Interviewer: What surface does the binder cover?

Designer: Several strands and adjoining loops of a HypC/HybG/HupF family hydrogenase formation chaperone from a Candidatus Woesearchaeota archaeon. The patch mixes phenylalanines with charged and polar side chains. Every structure here is a model, and every binding outcome a prediction drawn from one.

Interviewer: The target sequence is: MCLAIPGKVVKVEKGFATIDYSGEQRKASTELVDVDAGDYVIVQAQFIIQKIPEKEAIEAIKVWQDKK

The starting antibody Fv, numbered sequentially along each chain, is: VH: QVQLVQSGGGVVQPRRSLRLSCAASGFTFSNSWMHWVRQAPGKGLEWVAVISSDGSEKYYADSVKGRFTVSRDNSKNTLYLQMNSLRAEDTSVYYCARVENDDDDDDLSLGPLETWGQGTLVTVSS VL: QPVLTQPPSASGSPGQRVTISCSGSSSNDGAYIVNWYQQLPGTAPKLLIYSSKYRHSGVPDRFSGSKSGTSASLAISGLQSEDEAVYYCAASFRSLPGRVVFGGGTKLTVL

Computed backbone of the complex, before any changes:
């Protein structure tokens, strides 16, 4: 199980995605992985490195939220 | 409008010091990573240093590490480059440059150098 | 430190298409983003292309960029005399946060 917290892509503009983490937004480069709004992703060092299937991402986010 | 206005250049003897300033306006300075880039006469661009938006991260080119210090004062919207132990090979036009960032977005270090200052000549001559 | 290699010069006649290459090494094995800058004589550089292929605001669409693997390219179609400048590629690396590496620059001459 990956312990990284997935974020949800809100929009993609000119090589950067805006990614939502429960209301907090961050930008990351799409240089490695093509994404669309609605995709769930893992980010490392401001690069998207992986897409996560929606069901798996939602479950990972719930696990993180429950530990809070 | 977004502007970077530079000052502090001039002619200086080797092993002396000089401080460059870069005054910012037209954007939220405290949200932008800032860079120094230099260009020796007739030569290409050389990256010199970068400072994160809150000043907590600083990185330097090997050619200046230990001699130059980048700093910022976010209350004055000003970027600085303190240049110590100057050498002849430091003779260059020095540019400050801003990494694009939206006012509403978090800090982004990977953006392009969107806005450049006008350049300040530093001549190190004995 | 990664190196970006550009030809030192390029030339073309008005109306023609010219390309300028930018070859990187994969030292660090990290991903990187390529940006292109134009420097007219006696002026500060200005952003031309970012994230490999996106034109900065106000840049004519006859300028285009591409990247494949460790190689990037700037193309200028419909070449005009005002395109005579030095063109720099620059890279930002995942493994070197905040750092920028410049290519050596390509002096474009319009014949």
């Amino acid at each position: 199980m990956c312990l990284a917290i997935p974020g949800k892509v809100v929009k993609v503009e000119k090589g950067f995605a805006t990614i939502d983490y429960s209301g907090e937004q961050r930008k990351a480069s799409t240089e490695l992985v093509d994404v669309d709004a609605g995709d769930y992703v893992i980010v490392q060092a401001q690069f998207i490195i992986q897409k996560i299937p929606e069901k798996e991402a939602i479950e990972a986010i719930k696990v993180w939220q429950d530990k809070k | 409008q977004v502007q970077l206005v530079q000052s502090g250049g001039g002619v200086v003897q080797p092993r002396r010091s000089l401080r460059l300033s870069c005054a910012a306006s037209g954007f939220t300075f405290s949200n932008s990573w800032m860079h120094w880039v230099r260009q020796a006469p007739g030569k290409g661009l050389e990256w010199v240093a970068v400072i994160s938006s809150d000043g907590s991260e600083k990185y330097y080119a090997d050619s200046v590490k230990g001699r130059f210090t980048v700093s910022r004062d976010n209350s004055k919207n000003t970027l600085y480059l303190q240049m110590n132990s100057l050498r002849a090979e430091d003779t260059s036009v020095y540019y400050c440059a801003r990494v694009e960032n939206d006012d509403d977005d978090d800090d982004l270090s990977l953006g392009p150098l969107e806005t450049w200052g006008q350049g300040t000549l530093v001549t190190v001559s004995s | 430190q990664p190196v970006l290699t550009q030809p030192p010069s390029a030339s073309g006649s008005p109306g023609q298409r010219v390309t300028i290459s930018c070859s990187g090494s994969s030292s660090n094995d990290g991903a990187y983003i390529v940006n292109w800058y134009q420097q007219l004589p006696g002026t500060a550089p200005k952003l031309l292309i970012y994230s490999s292929k996106y034109r900065h605001s106000g840049v004519p669409d006859r300028f285009s960029g591409s990247k494949s693997g460790t190689s990037a390219s700037l193309a200028i179609s419909g070449l005009q005399s005002e395109d005579e400048a030095v063109y720099y590629c620059a890279a930002s690396f995942r493994s070197l946060p905040g750092r920028v590496v410049f290519g050596g620059g390509t002096k474009l001459t319009v014949l």

The first step swaps heavy aspartate 105 to tryptophan, light isoleucine 33 to valine and light arginine 94 to isoleucine. What do the originals touch?

Designer: Heavy Asp105 has no steady partner. Light Ile33 rests on target Phe16, Ser29 and Phe47, and light Arg94 on target Ala45 and Phe47. Predicted affinity is higher, making this the best design so far.

The tryptophan lies across target Thr18, Gln25, Arg26 and Lys27. The valine meets target Glu31 and Phe47, the isoleucine Gln44 and Phe47. Heavy Asp107 and Leu110 gain backbone hydrogen bonds to target Gln46, though heavy Asp102 loses its salt bridge to target Lys27 and Leu110 leaves target Phe16. Added nonpolar contact probably helps, but no single swap can take the credit.

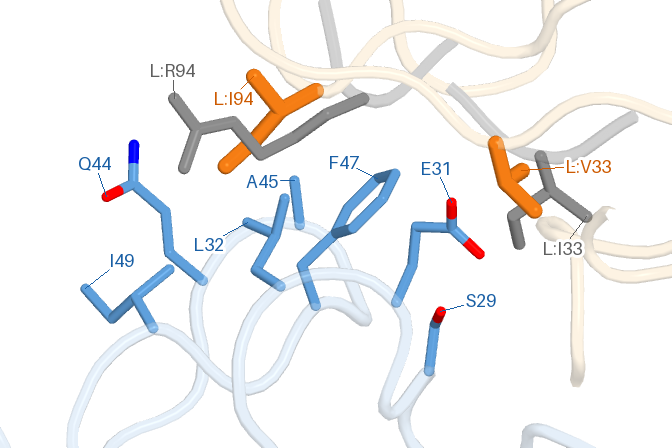
Light arginine 94 to isoleucine and isoleucine 33 to valine, old side chains gray and new orange, with target residues including Glu31, Gln44 and Phe47 in blue. Only one of the repeated predictions is pictured each time, with dashes for its possible hydrogen bonds; the discussion ignores those that don't recur across predictions.

Interviewer: What about light serine 51 to threonine?

Designer: The serine grazes target Lys14, Gly15, Phe16 and Glu31. Predicted affinity drops, and the model cannot place the variant reliably. There may be no room for another methyl group.

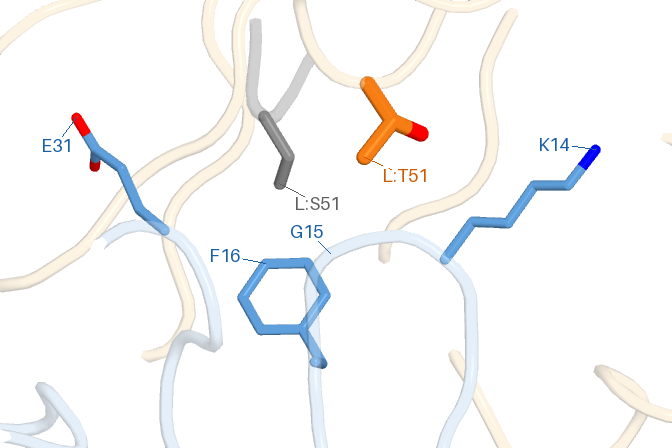
Light serine 51 to threonine, with target Lys14, Gly15, Phe16 and Glu31.

Interviewer: Light tyrosine 54 to arginine, serine 92 to glutamine and isoleucine 94 to leucine?

Designer: The tyrosine lies against target Lys14 and Gly15, the serine brushes Phe47, and the isoleucine contacts Gln44 and Phe47. Together the swaps lower predicted affinity, leaving the pose uncertain. Arginine might repel target Lys14, but the effects cannot be separated.

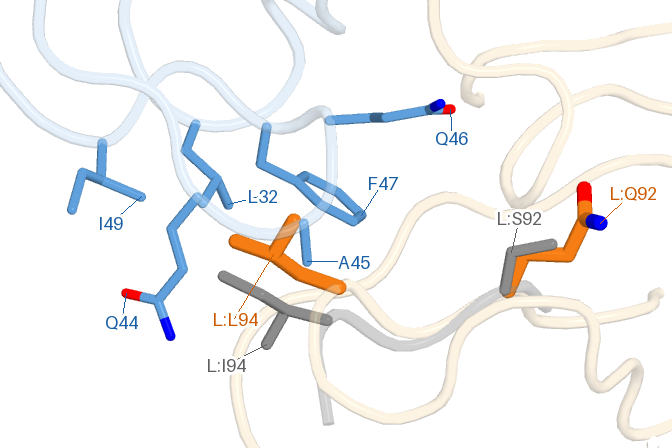
Light isoleucine 94 to leucine and serine 92 to glutamine, overlaid on the earlier pose near target Gln44 and Phe47.

Interviewer: Light tyrosine 32 to threonine?

Designer: That ring only skims target Glu31 and Phe47. Predicted affinity is far lower, with no dependable pose. Such faint contacts don't explain the loss; perhaps the ring supports its own loop.

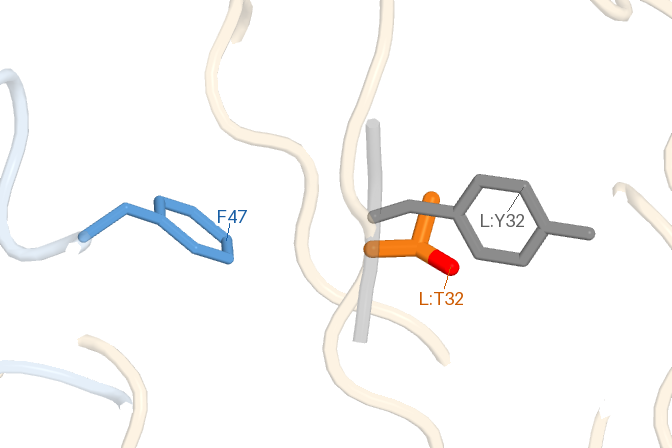
Light tyrosine 32 to threonine, with target Phe47.

Interviewer: Heavy aspartate 106 to glycine and serine 109 to arginine, with light tyrosine 54 to tryptophan?

Designer: The aspartate rests on target Lys27 and hydrogen-bonds to its backbone. The serine bonds to target Gln46 through both backbone and side chain, and the tyrosine covers Lys14 and Gly15. Predicted affinity is lower and the placement doubtful. Glycine may loosen the heavy loop, though any of the swaps could be responsible.

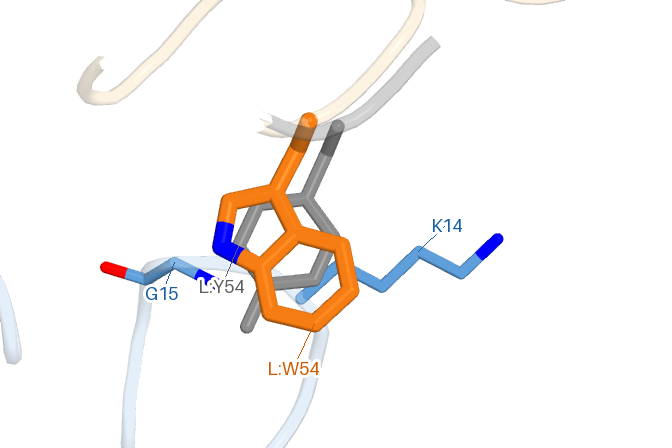
Light tyrosine 54 to tryptophan, with target Lys14 and Gly15.

Interviewer: Heavy leucine 108 to isoleucine and leucine 110 to glycine, plus light proline 97 to arginine?

Designer: Heavy Leu108 touches target Phe16 and Lys27. Heavy Leu110 sits against target Gln46 and Phe47, its backbone bonded to Gln46, while the proline just reaches Ala45. The trio gives lower predicted affinity and no trustworthy pose. Stripping a leucine from beside target Phe47 is one plausible cost.

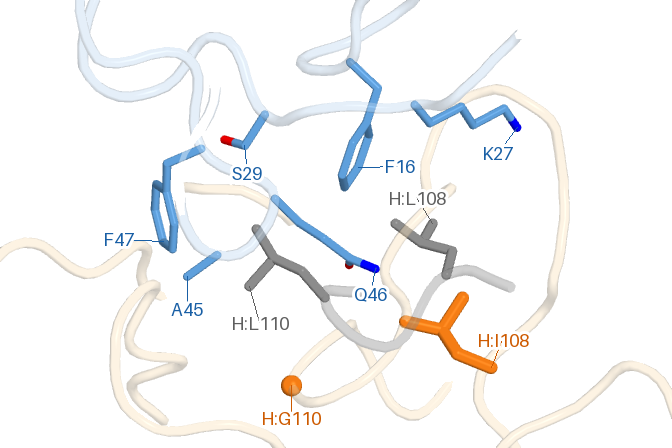
Heavy leucine 110 to glycine and leucine 108 to isoleucine, overlaid on the earlier pose near target Phe16, Gln46 and Phe47.

Interviewer: Heavy leucine 110 to threonine, with light tyrosine 50 to lysine and serine 52 to glutamine?

Designer: The leucine contacts target Gln46 and Phe47, the tyrosine leans on Lys14, and the serine hydrogen-bonds to Glu31. Predicted affinity falls sharply, and the pose is unresolved. Less nonpolar surface and a positive charge beside target Lys14 could both contribute.

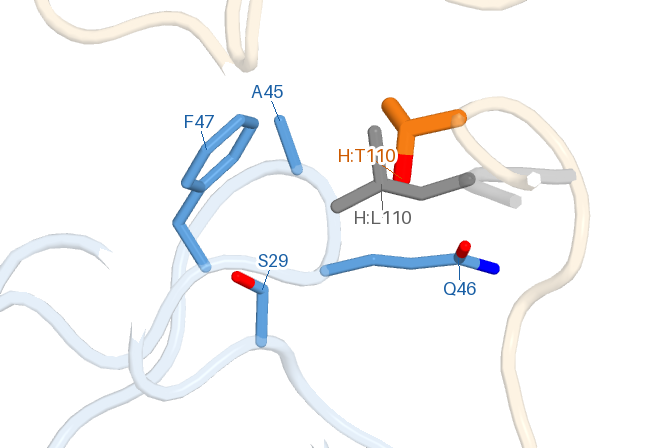
Heavy leucine 110 to threonine, overlaid on the earlier pose near target Gln46 and Phe47.

Interviewer: Heavy serine 109 to proline, with light aspartate 29 to serine and isoleucine 94 to leucine?

Designer: The serine bonds to target Gln46, the aspartate has no lasting contact, and the isoleucine meets target Gln44 and Phe47. Predicted affinity is much lower, without a reliable placement. Proline lacks a backbone amide hydrogen and restricts the loop, which might disrupt bonding to Gln46, but its effect isn't isolated.

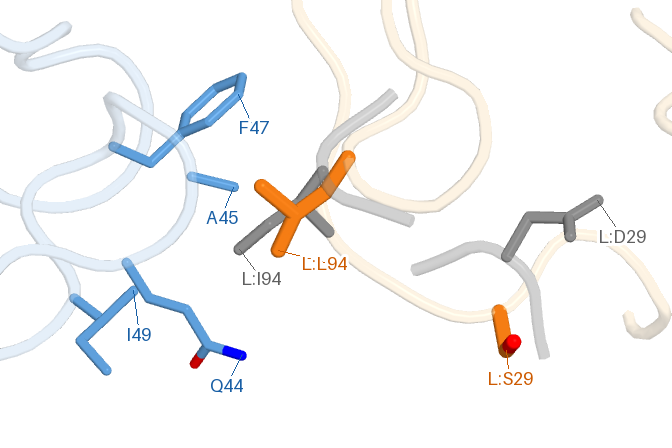
Light isoleucine 94 to leucine and aspartate 29 to serine, with target Gln44 and Phe47.

Interviewer: And light isoleucine 94 to alanine alone?

Designer: Shortening the side chain that meets target Gln44 and Phe47 lowers predicted affinity. The pose is uncertain, but alanine is probably too small to fill that space.

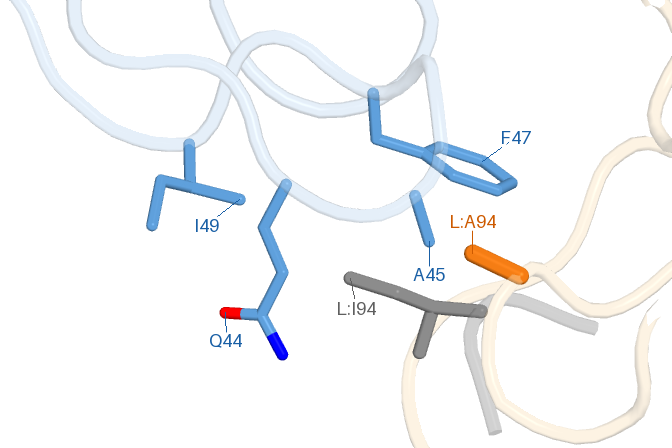
Light isoleucine 94 to alanine, overlaid on the earlier pose near target Gln44 and Phe47.

Interviewer: Light tyrosine 54 to leucine?

Designer: This replaces the ring over target Lys14 and Gly15. Predicted affinity comes out lower, with no settled pose. Tyrosine's flat face may suit that loop, although the arginine and tryptophan variants carry other swaps and cannot confirm it.

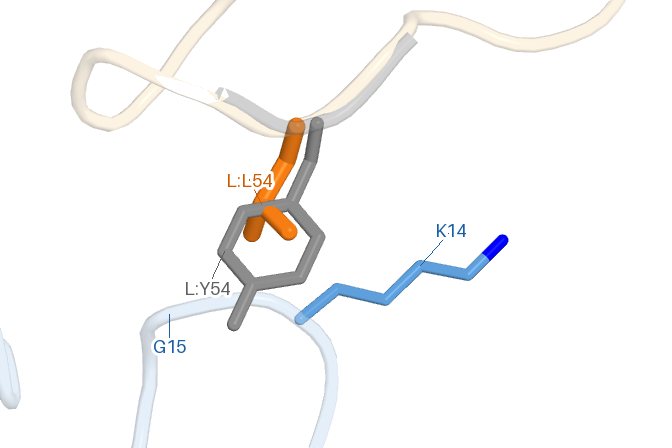
Light tyrosine 54 to leucine, overlaid on the earlier pose near target Lys14 and Gly15.

Interviewer: Heavy leucine 108 to phenylalanine?

Designer: The leucine sits against target Phe16 and Lys27. Predicted affinity is higher, and this becomes the best design so far. The ring keeps both contacts and adds target Ala28 and Gln46, probably filling the space better. That apparently outweighs heavy Asp103 and Asp106 losing their grip on target Lys27, and heavy Asp102 approaching the like charge of target Glu13.

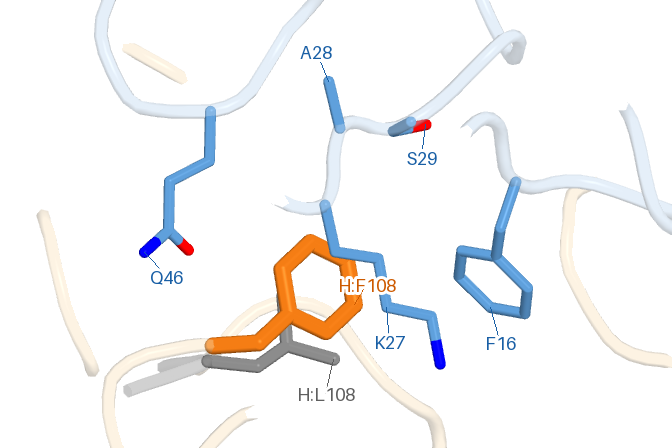
Heavy leucine 108 to phenylalanine, with target Phe16, Lys27, Ala28 and Gln46.

Interviewer: Light serine 52 to arginine?

Designer: The serine hydrogen-bonds to target Glu31. Against the new best, predicted affinity is lower. Arginine presses on Glu31 and forms a salt bridge, and heavy Asp103 and Asp106 regain target Lys27, but heavy Trp105 loses it. An exposed salt bridge may not repay the cost of immobilizing a long side chain.

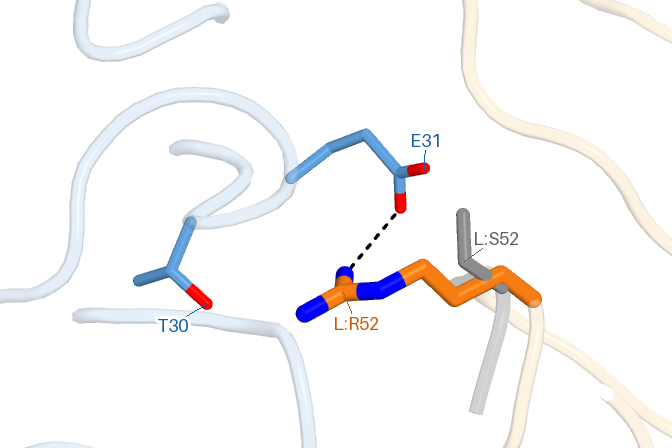
Light serine 52 to arginine, with target Thr30 and Glu31.

Interviewer: Light lysine 53 to asparagine?

Designer: The lysine makes only glancing contact with target Asp34. Predicted affinity is far lower. Asparagine finds no steady partner, while heavy Asp103 and Asp106 regain target Lys27. Lost charge attraction may matter, but the contacts don't account for so large a fall.

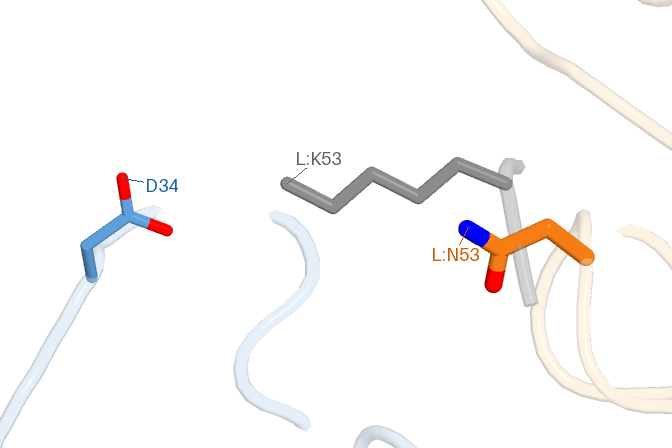
Light lysine 53 to asparagine, with target Asp34.

Interviewer: Heavy aspartate 102 to glutamate?

Designer: The aspartate sits near target Glu13, also negative. Predicted affinity is essentially unchanged, so the swap isn't kept. Glutamate has no steady contact, while heavy Asn101 and Asp103 engage target Lys27 and heavy Asp106 touches Arg26. These shifting polar contacts seem to count for little.

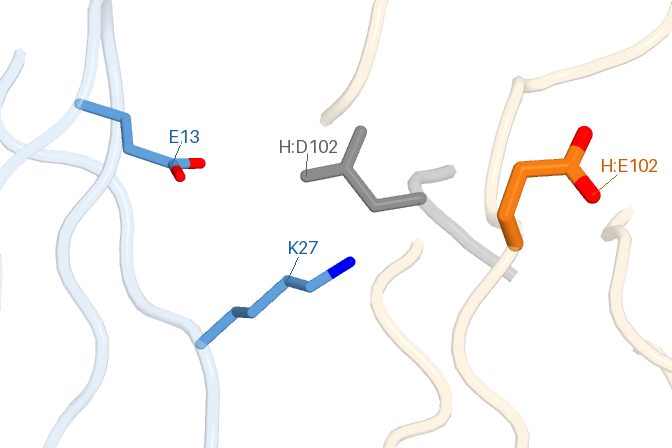
Heavy aspartate 102 to glutamate, with target Glu13 and Lys27.

Interviewer: Light tyrosine 50 to aspartate?

Designer: This framework tyrosine now touches both target Lys14 and Phe16. Predicted affinity is much lower, and the pose unclear. Since the variant with lysine here also falls, the ring probably matters more than either charge.

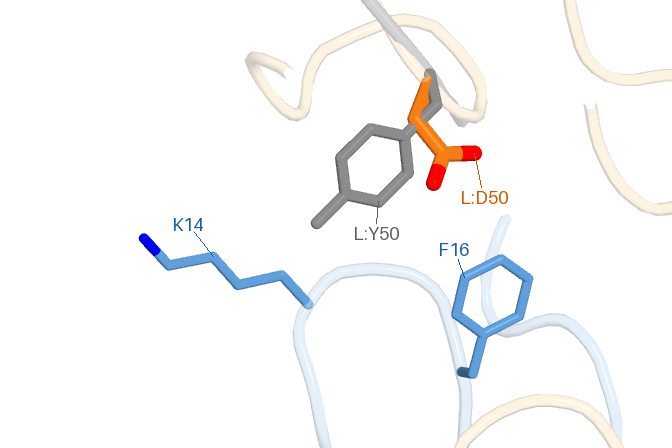
Light tyrosine 50 to aspartate, overlaid on the earlier pose near target Lys14 and Phe16.

Interviewer: Heavy aspartate 107 to tyrosine and serine 109 to isoleucine, with light serine 92 to glycine?

Designer: Both heavy residues hydrogen-bond to target Gln46, and the light serine grazes Phe47. Predicted affinity drops steeply, with no convincing placement. The loop may shift away from Gln46, but which swap is responsible is unknown.

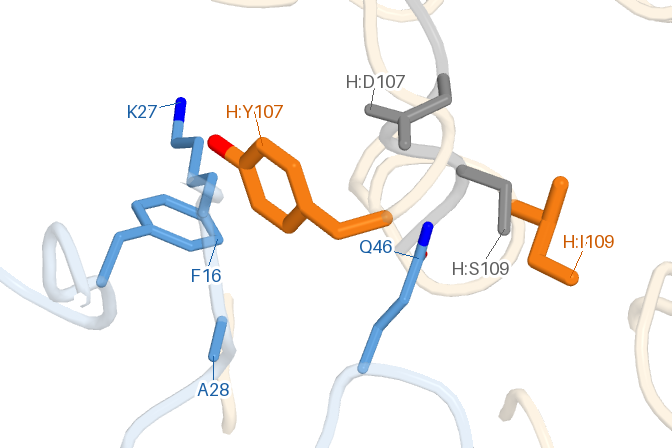
Heavy aspartate 107 to tyrosine and serine 109 to isoleucine, overlaid on the earlier pose near target Lys27 and Gln46.

Interviewer: Heavy serine 109 to tyrosine?

Designer: The serine's backbone and hydroxyl both bond to target Gln46. Predicted affinity rises, giving a new best design so far. Tyrosine keeps the backbone bond, lies against Gln46 and hydrogen-bonds to the backbone of target Ala45. A ring tipped with a hydroxyl probably supplies packing and bonding together, in a way arginine, proline and isoleucine may not.

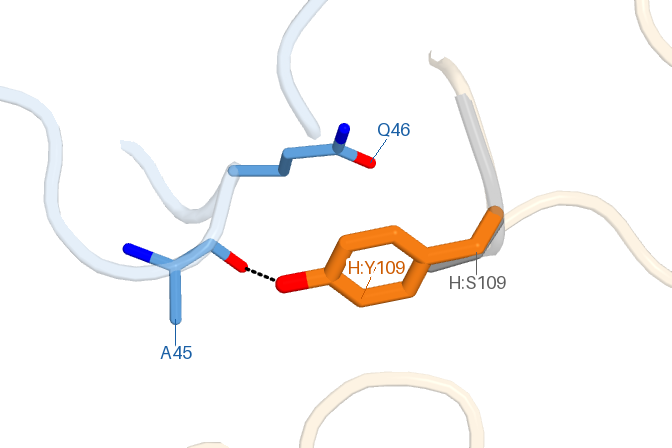
Heavy serine 109 to tyrosine, with target Ala45 and Gln46.

Interviewer: Light serine 51 to lysine?

Designer: The serine lightly touches target Gly15, Phe16 and Glu31. Predicted affinity is far lower, and the variant has no clear pose. As with threonine, crowding seems likely, despite the opposite charge on Glu31.

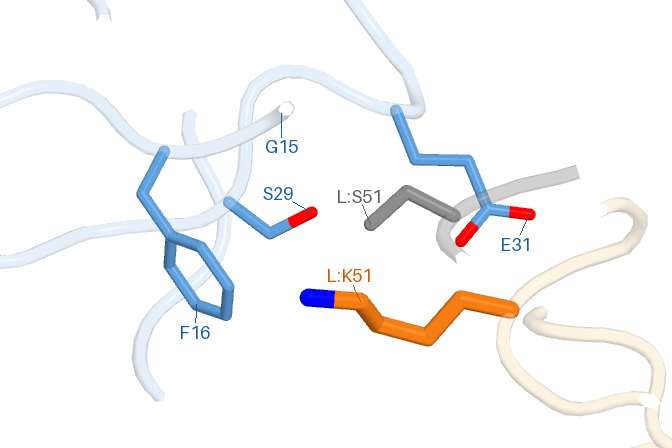
Light serine 51 to lysine, with target Gly15, Phe16, Ser29 and Glu31.

Interviewer: Which design is best overall?

Designer: The one carrying heavy Trp105, Phe108 and Tyr109 with light Val33 and Ile94. Its predicted affinity is far higher than the starting design's, though the modeled interface is only moderately certain.

Its sequence is: VH: QVQLVQSGGGVVQPRRSLRLSCAASGFTFSNSWMHWVRQAPGKGLEWVAVISSDGSEKYYADSVKGRFTVSRDNSKNTLYLQMNSLRAEDTSVYYCARVENDDDWDDFYLGPLETWGQGTLVTVSS VL: QPVLTQPPSASGSPGQRVTISCSGSSSNDGAYVVNWYQQLPGTAPKLLIYSSKYRHSGVPDRFSGSKSGTSASLAISGLQSEDEAVYYCAASFISLPGRVVFGGGTKLTVL

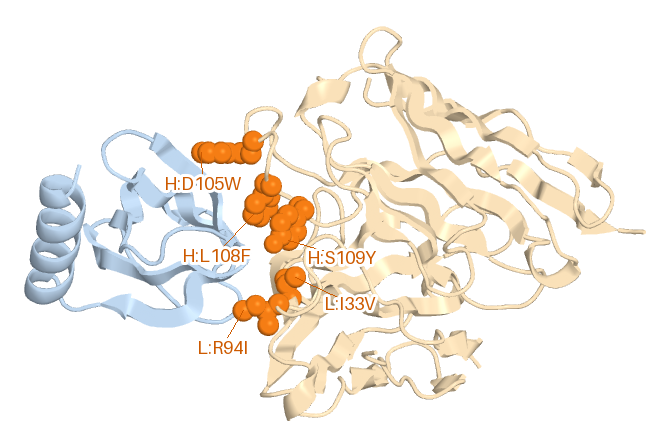
The final complex, target pale blue and binder pale orange, with side chains changed from the start as orange spheres.

Interviewer: So what does this target want?

Designer: The predictions favor aromatic side chains in the third heavy loop: Phe108 against target Phe16 and Lys27, Tyr109 at target Ala45 and Gln46, and probably Trp105 across target Gln25 to Lys27. That loop's backbone bonds to target Gln46, while nonpolar heavy Leu110 and light Val33 and Ile94 surround target Phe47.

On the light chain, they favor Tyr50 and Tyr54 against target Lys14, small serines at 51 and 52 near target Glu31, and keeping Tyr32 and Lys53 despite their faint contacts. Light Lys67 pairs with target Glu31, though no swap tests it. They argue against crowding light position 51, shrinking light position 94, or trading a ring or short hydrogen bond for a charge simply because an opposite charge lies nearby.